The target is a DUF559 domain-containing protein from Caulobacteraceae.

Target sequence: MENTSDTVRNRAKRLRRTMGLSERRLWRLLRANQLDGLHFRRQHPLGPFFLDFYCHAARLVVEVDGGAHSIPGRSEQDRKRDQWLDERGVSTLRLPDHLVENDINGALFEIRRAITTRLGTTEQP

Starting minibinder sequence: QDYYSEFYSEEERRFVILHDRIQDHFDRRLENLSDEEEIEELEEDLDEFLDLHREGYVQALDMDEETAQRYLRRYRRYLQ

Folding the sequences together gives this model.
């Protein structure tokens, strides 16, 4: 018996292919408030989008850009999402996949810098 | 104001809370494992579950209230 879960399962398989090893490596360093005590959520729903990593305290999205996937309309979709988030006070930091893979400390530096910019305009402990 | 009320309507919040609790449930299980093969299998199960919930979440935002309640009831054990 074919049920609706088979169709959803096929879609999930396609979507799971977009989550790479770099995303998992970064998450293991962000989870459990490891980065400066800040809470990140992964694959977080916001409006019609699912965000790679979201820190509400800094209103910051961190996206790992999986490189040169030449999918038609991808850049327009990214632009629409970034604009939608920006209108709601949420900034997007895109990290190249190779930065996360080859220089994880550089990736963390960029994340810390973005967080500092967002939080430094209000208050810093 | 809590995080959910800042970004989500009342209708959206119940689905996002469910999503977060499912993820938290699997994350806690992952933290209790040390065998790499078991960890990888559970992470794949979590990814599959989150993808299935993601599909249901998108559909639920377009549903009437009765249909949305049936969807939430299907996943009720993660809310308790």
């Amino acid at each position: 018996m074919e049920n609706t879960s088979d169709t959803v399962r096929n879609r999930a398989k396609r979507l799971r292919r977009t989550m790479g090893l770099s995303e998992r490596r970064l998450w293991r360093l962000l989870r459990a408030n490891q980065l400066d005590g800040l809470h990140f959520r992964r694959q977080h729903p916001l409006g019609p989008f699912f965000l790679d990593f979201y820190c509400h305290a800094a209103r910051l999205v961190v996206e790992v850009d999986g490189g040169a996937h030449s999918i038609p309309g991808r850049s327009e979709q990214d632009r629409k999402r970034d604009q939608w988030l920006d209108e709601r006070g949420v900034s997007t930091l895109r990290l190249p996949d190779h930065l996360v893979e080859n220089d994880i400390n550089g990736a963390l530096f960029e994340i810390r810098r973005a967080i500092t910019t967002r939080l430094g305009t209000t208050e810093q402990p | 104001q809590d995080y959910y009320s800042e970004f989500y309507s009342e209708e959206e919040r119940r689905f996002v809370i469910l999503h977060d609790r499912i993820q938290d449930h699997f994350d806690r299980r992952l933290e209790n494992l040390s065998d790499e093969e078991e960890i990888e299998e559970l992470e794949e199960d979590l990814d599959e579950f989150l993808d299935l919930h993601r599909e249901g979440y998108v559909q639920a935002l377009d549903m009437d209230e009765e249909t949305a309640q049936r969807y939430l009831r299907r996943y009720r054990r993660y809310l308790q």

All structures and binding outcomes described here are predicted by computation, and none has been measured.

## Mutant 1: L52→M and E55→K

Introduced into the starting binder, which is the first reference, L52→M and E55→K are predicted to be neutral for binding. On helix 3, L52 only grazes target R9, and E55 target V8. Neither replacement keeps a stable contact, although binder H19 gains packing against target H44. Both positions appear peripheral, and the reference is unchanged.

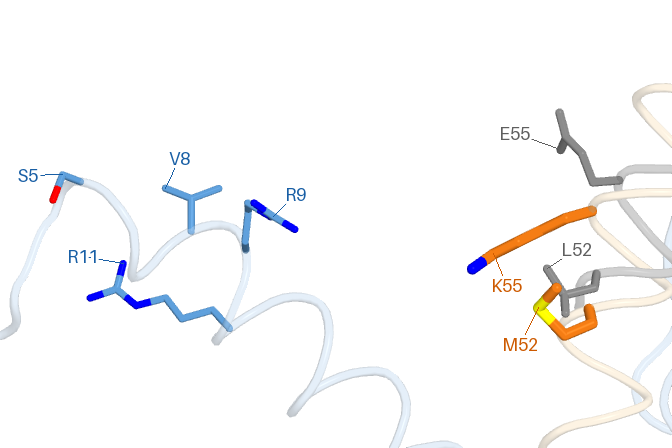
L52→M and E55→K near target S5, V8, R9 and R11, with old side chains in gray, new ones in orange and target residues in blue. Here and below, any dashes link polar atoms that lie close in one sampled model; some don't hold up in repeat predictions, and the text doesn't count them.

## Mutant 2: E48→L

With E48→L present, the binder's hold on the target is expected to stay about the same. E48, on helix 3, brushes target R9 and R16, whereas leucine has no lasting partner. Elsewhere, binder Q23 gains packing against target R41, and binder V16 loses it against target P45. The charge seems dispensable here, and the reference stands.

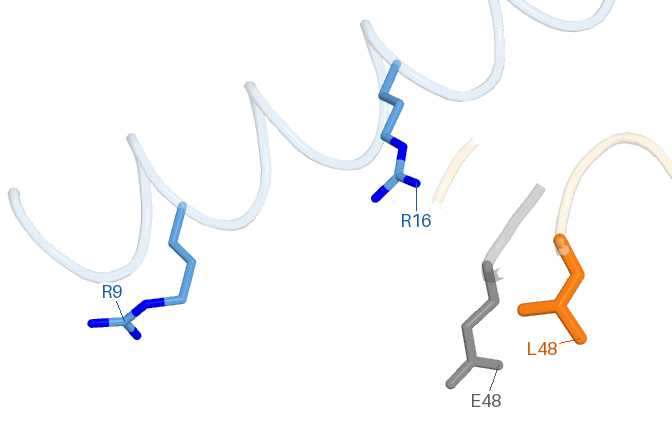
E48→L beside target R9 and R16.

## Mutant 3: I39→V and R54→L

Carrying I39→V and R54→L, the binder forms a weaker predicted interaction than the reference. Both sit on helix 3, where I39 skims target R28 and R54 lies against target F50. The mutant cannot be placed reliably on the target. Losing the long arginine beside that ring is a plausible cause, but the two effects are not separated. Neither mutation is kept.

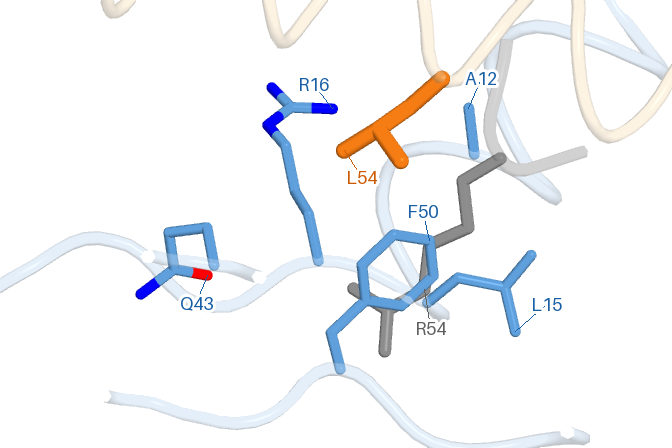
R54→L among target A12, L15, R16, Q43 and F50.

## Mutant 4: L30→F

In this binder, L30→F is a predicted improvement for binding. L30, on helix 2, has no stable target contact, but phenylalanine packs against target R31. Binder D27 also settles against target A32, while binder V16 loses its packing on target P45. The larger, flat ring probably reaches an arginine side chain that leucine cannot. This mutant becomes the reference.

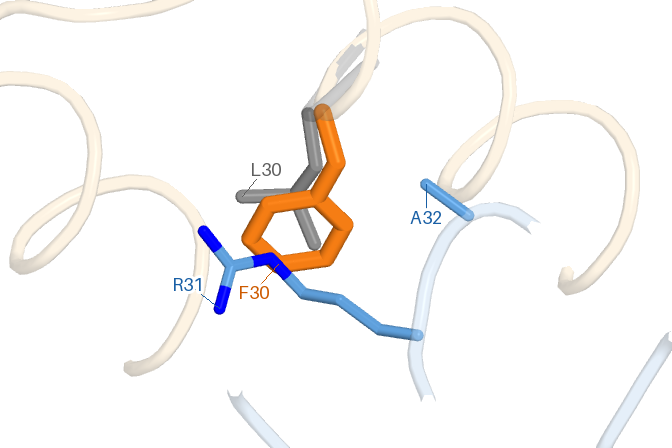
L30→F beside target R31 and A32, with the old binder laid onto the new pose.

## Mutant 5: Q23→E and F30→Y

When Q23→E and F30→Y are present, the binder's hold is predicted to loosen. On helix 2, Q23 packs against target R41 and hydrogen-bonds to the backbone of target R42, whereas E23 only grazes R42. Y30 loses the packing on target R31, the pose shifts, and binder E43 loses its salt bridge to that arginine. Glutamate's lack of a side-chain hydrogen-bond donor, tyrosine's added hydroxyl or both may be responsible. The reference is retained.

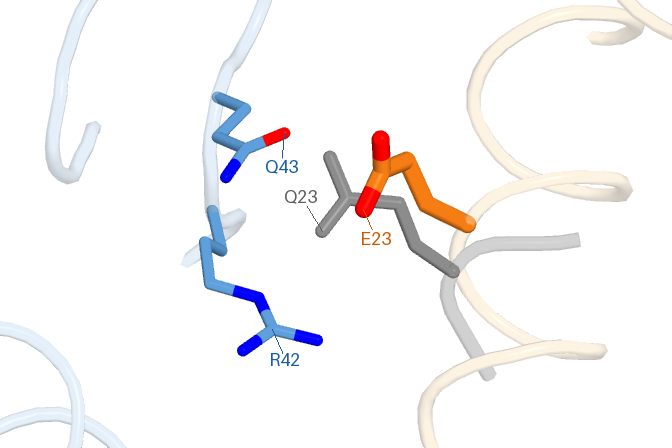
Q23→E beside target R42 and Q43, with the old binder laid onto the new pose.

## Mutant 6: R77→L

With R77→L, the modelled interaction is weaker than that of the reference. Neither side chain at this helix 4 position engages the target, yet the pose shifts. Direct contacts do not explain the result, and R77 stays.

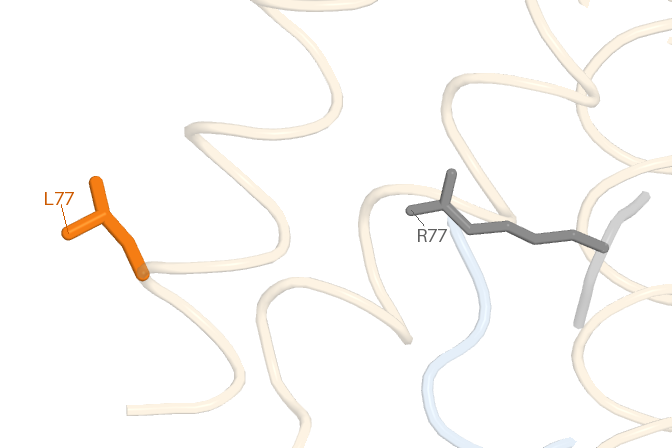
R77→L, with the old binder laid onto the new pose and no target residue close enough to draw.

## Mutant 7: E43→A

Introduced into the reference, E43→A is a large setback for predicted binding. E43, on helix 3, rests against target R28 and forms salt bridges with target R28 and R31. Alanine has neither the charge nor the reach, and no dependable binding pose emerges. This single mutation suggests that the glutamate anchors helix 3 to an arginine-rich patch, and E43 is retained.

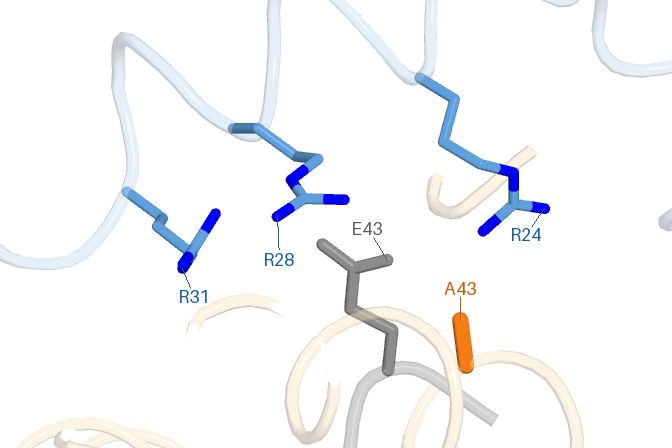
E43→A near target R24, R28 and R31, with the mutant laid onto the earlier design's pose.

## Mutant 8: V58→Y

With V58→Y in place, the binder's hold is expected to loosen sharply. V58, on helix 3, makes a nonpolar contact with target F50, and the mutant's position on the target is uncertain. A bulky tyrosine probably does not fit the space that suits the compact valine. The mutation is dropped.

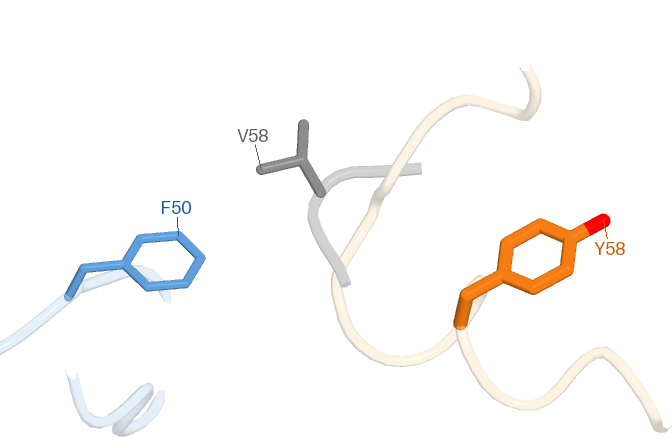
V58→Y beside target F50, with the mutant laid onto the earlier design's pose.

## Mutant 9: H19→Y and D62→N

Carrying H19→Y and D62→N, the binder forms a stronger predicted interaction than the reference. H19, on helix 2, only skims target Q43, H44 and P45. Y19 packs against these and target R41, and hydrogen-bonds to the target backbone at R42, Q43 and H44. Binder loop position 62 has no stable contact before or after. Tyrosine's longer reach and hydroxyl offer the likelier explanation, although it is not tested alone. Both mutations enter the reference.

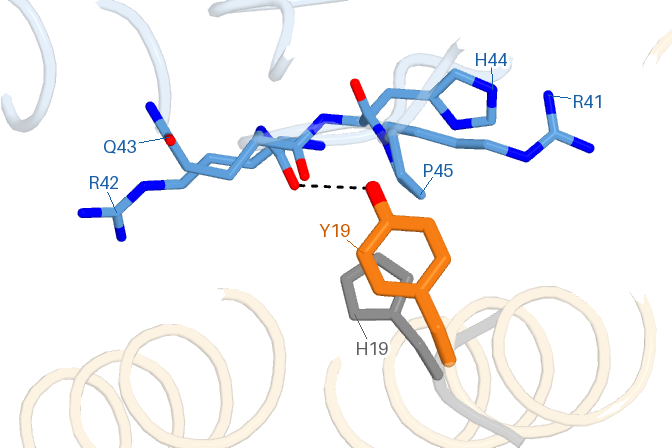
H19→Y beside target R41, R42, Q43, H44 and P45.

## Mutant 10: H53→G and Q69→E

Introduced together, H53→G and Q69→E are a large improvement for predicted binding. Glycine removes the packing of H53, on helix 3, against target P45 and F50. Position 69, on helix 4, engages the target in neither form. Binder Y57 gains a hydrogen bond to the backbone of target G47, while binder Y19 loses its contacts with target H44 and binder R54 its hydrogen bond to target Q43. Removing bulk may let helix 3 seat better, but the contacts explain little of so large a gain, and neither mutation is isolated. Both are carried forward.

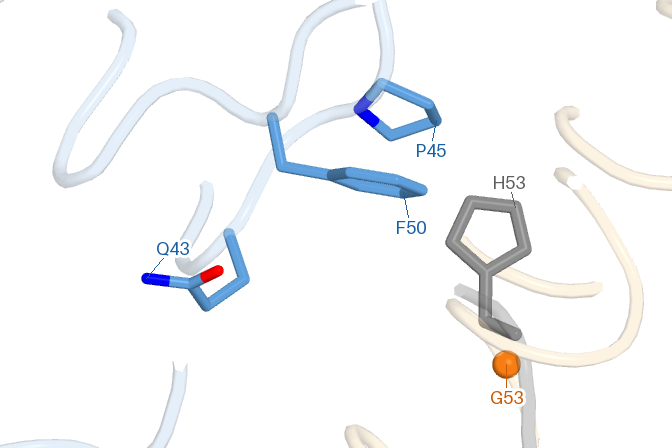
H53→G near target Q43, P45 and F50.

## Mutant 11: D47→M and V58→A

Once D47→M and V58→A are present, the binder's hold is predicted to loosen greatly. On helix 3, D47 forms a salt bridge with target R24 and V58 leans on target F50. Methionine removes the charge, alanine shrinks the nonpolar surface, and the mutant finds no reliable pose. Either loss could account for this, and the reference stands.

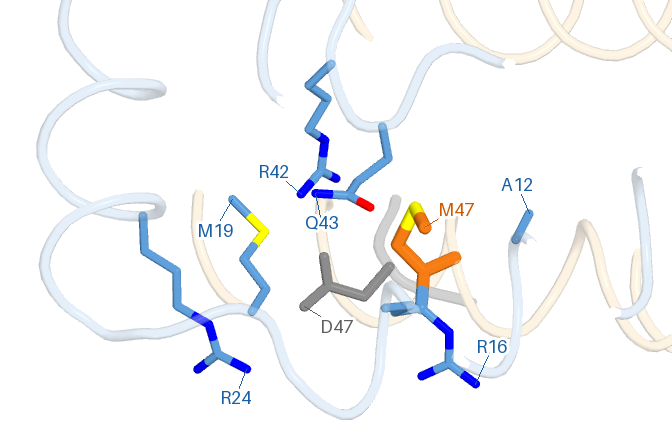
D47→M among target A12, R16, M19, R24, R42 and Q43.

## Mutant 12: R21→E

Bearing R21→E, the binder forms a computed interaction that roughly matches that of the reference. Neither residue at this helix 2 position has a lasting target contact, which probably explains why a charge reversal is tolerated. The reference keeps R21.

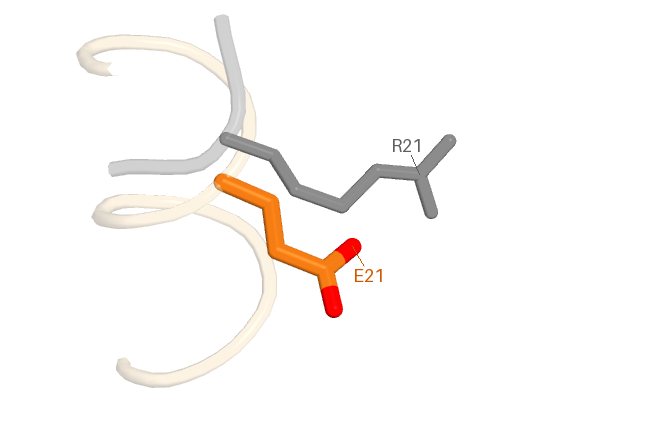
R21→E, with no target residue close enough to draw.

## Mutant 13: E40→L and Y75→L

In this binder, E40→L and Y75→L are a predicted setback for binding. Position 40, on helix 3, only brushes target R28 in either form, and position 75, on helix 4, has no stable contact. Binder V16 nevertheless loses its packing on target P45, and binder D27 its hydrogen bond to the backbone of target A32. The effect appears indirect, and neither mutation is kept.

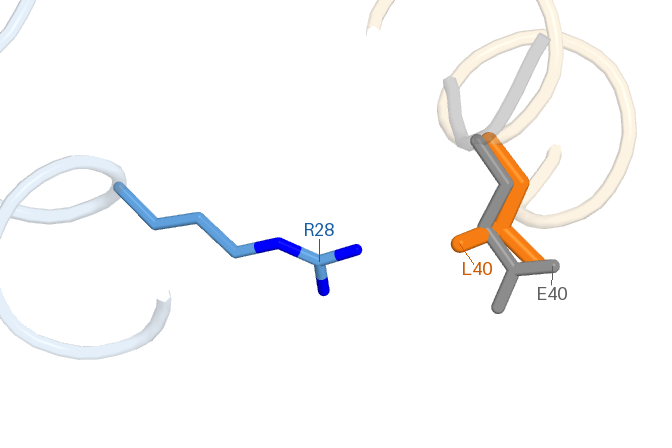
E40→L beside target R28.

## Mutant 14: E6→I and D47→S

With E6→I and D47→S present, the binder's hold is expected to loosen markedly. On helix 1, I6 replaces a glancing contact at target R59 with packing against target L46. On helix 3, S47 trades the salt bridge to target R24 for a hydrogen bond to target R42. The pose shifts, costing binder Y8 its hydrogen bond to target H44 and binder V16 its packing on target P45. As in mutant 11, the lost acid at 47 may matter, though neither mutant isolates it. The reference is unchanged.

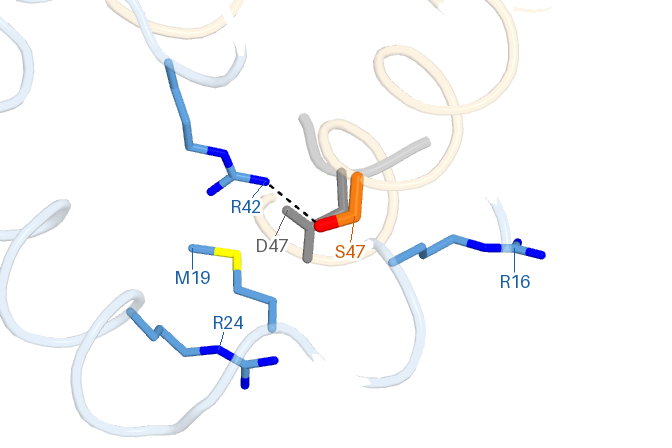
D47→S near target R16, M19, R24 and R42.

## Mutant 15: Y3→T

Carrying Y3→T, the binder forms a far weaker predicted interaction than the reference. Y3, on helix 1, hydrogen-bonds to target H44 and packs against target H56, and threonine keeps only the packing. Binder Y4 gains contact with target H44, while binder V16 loses it with target P45. Threonine is probably too short to deliver its hydroxyl to the same place, and Y3 stays.

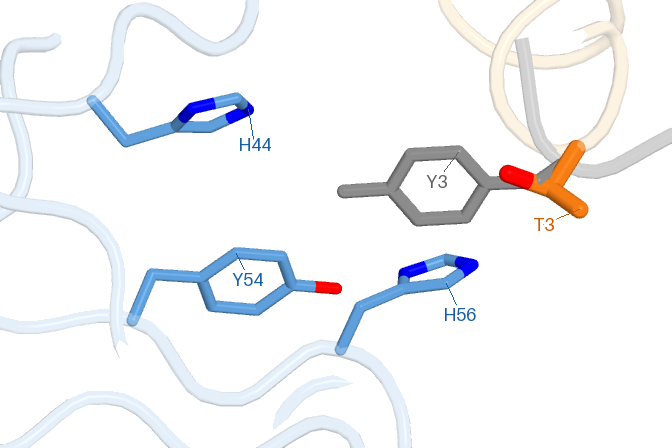
Y3→T near target H44, Y54 and H56.

## Mutant 16: E12→V and N32→E

Introduced into the reference, E12→V and N32→E are a large setback for modelled binding. Neither original helix 2 residue has a stable target contact, yet the mutant cannot be positioned with confidence. The contacts leave this unexplained, and both mutations are dropped.

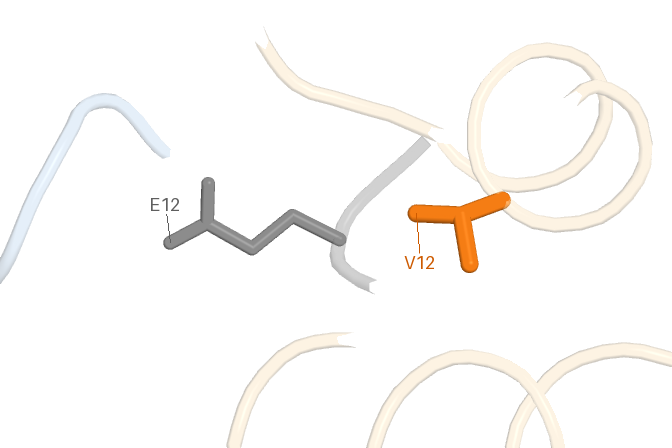
E12→V, with the mutant laid onto the earlier design's pose and no target residue close enough to draw.

## Mutant 17: L50→M

When L50→M is present, the binder's hold is predicted to loosen. Both side chains pack from helix 3 against target R42 and Q43, but with methionine, binder E43 loses its salt bridge to target R24. Branched leucine may seat the helix more precisely than flexible methionine does. L50 is retained.

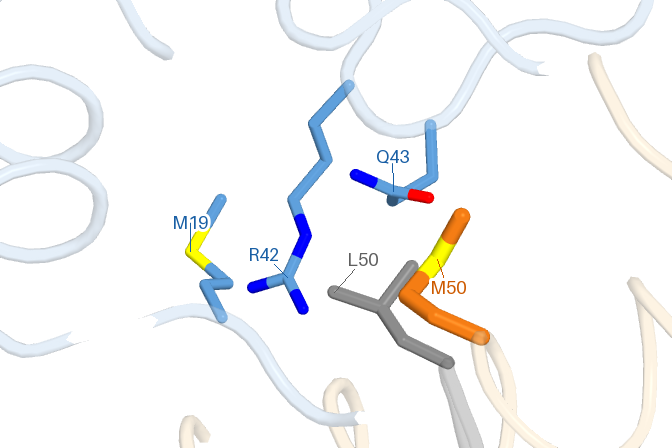
L50→M beside target M19, R42 and Q43.

## Mutant 18: Q23→D and E43→D

With Q23→D and E43→D, the computed interaction is far weaker than that of the reference. Q23 hydrogen-bonds to the backbone of target R42, and E43 forms salt bridges with target R24, R28 and R31. Both replacements are shorter, and the mutant has no dependable pose. D43 keeps the charge, so reach may matter there, but losing the amide at 23 could equally be responsible. The reference stands.

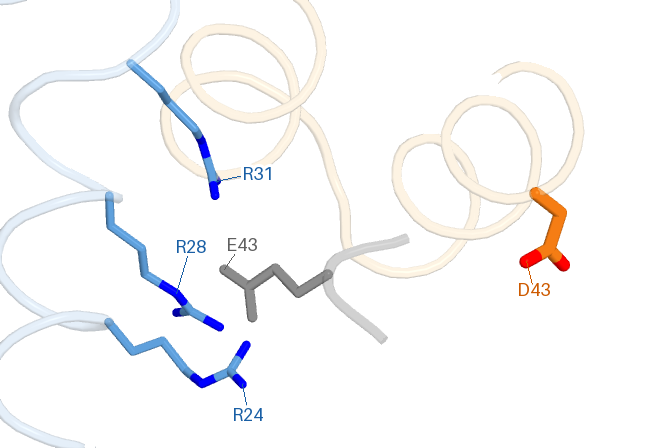
E43→D near target R24, R28 and R31, with the mutant laid onto the earlier design's pose.

## Mutant 19: F7→Y and Y19→K

Introduced together, F7→Y and Y19→K are a large setback for predicted binding. On helix 1, Y7 keeps the packing against target L46 and adds packing and a backbone hydrogen bond at target R88. K19 still meets target P45, but leaves target Q43 and bonds to the backbone of target R42. Binder Q23 gains contacts with target W27, F40 and R41, while binder V16 loses target P45. Replacing a ring with a positive charge near target arginines may outweigh the added contacts, although the mutations are not separated. Neither is kept.

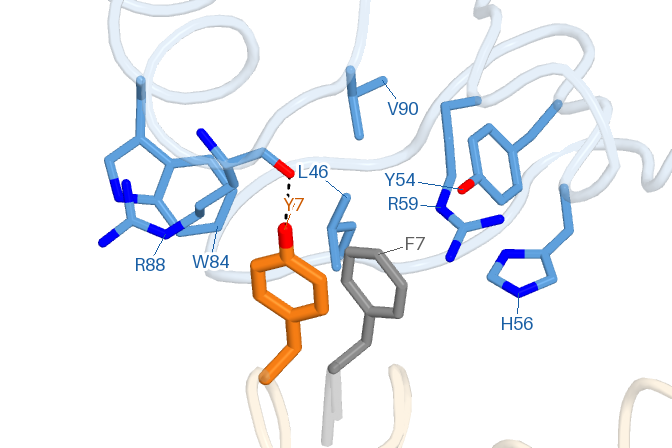
F7→Y among target L46, Y54, H56, R59, W84, R88 and V90.

## The resulting design

The best design overall is mutant 10, which carries H19→Y, L30→F, H53→G, D62→N and Q69→E. It is predicted to bind far better than the starting design, with a confidently modelled interface.

Final sequence: QDYYSEFYSEEERRFVILYDRIQDHFDRRFENLSDEEEIEELEEDLDEFLDLGREGYVQALNMDEETAERYLRRYRRYLQ

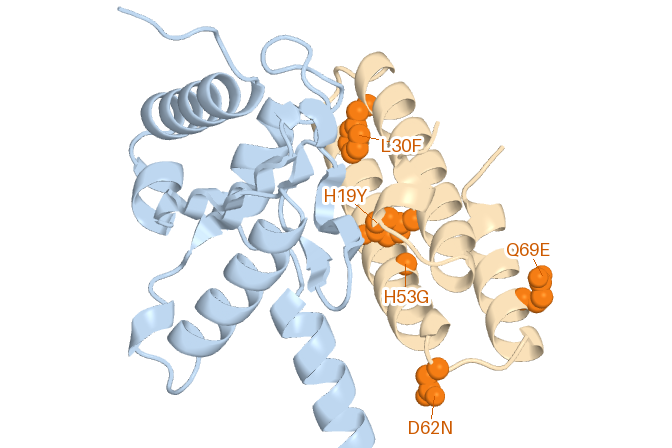
The whole final complex, with the target in pale blue, the binder in pale orange and side chains that differ from the start as orange spheres.

The predictions favor acidic side chains facing the target's arginines. Binder E43 is the clearest case, pairing with target R24, R28 and R31. Binder D47 pairs with target R24, binder E36 with target R28, and binder D20 and D24 with target R41.

Along the target strand from R41 to L46, they favor rings and uncharged hydrogen-bonding groups, supplied by binder Y3, F7, Y8, Y19 and Q23, with nonpolar V16 and L50 alongside. Binder F30 covers target R31, and binder R54, Y57 and a compact V58 surround target F50. Glycine at nearby binder position 53 is favored, at least together with E69.

The predictions disfavor removing the acid at binder position 43, shortening Y3, enlarging V58 to tyrosine and exchanging L50 for methionine. Paired mutations also argue, less directly, against neutralizing D47, placing an acid at 23 or placing lysine at 19. Even positions without target contacts, such as binder R77, cannot be assumed free to change.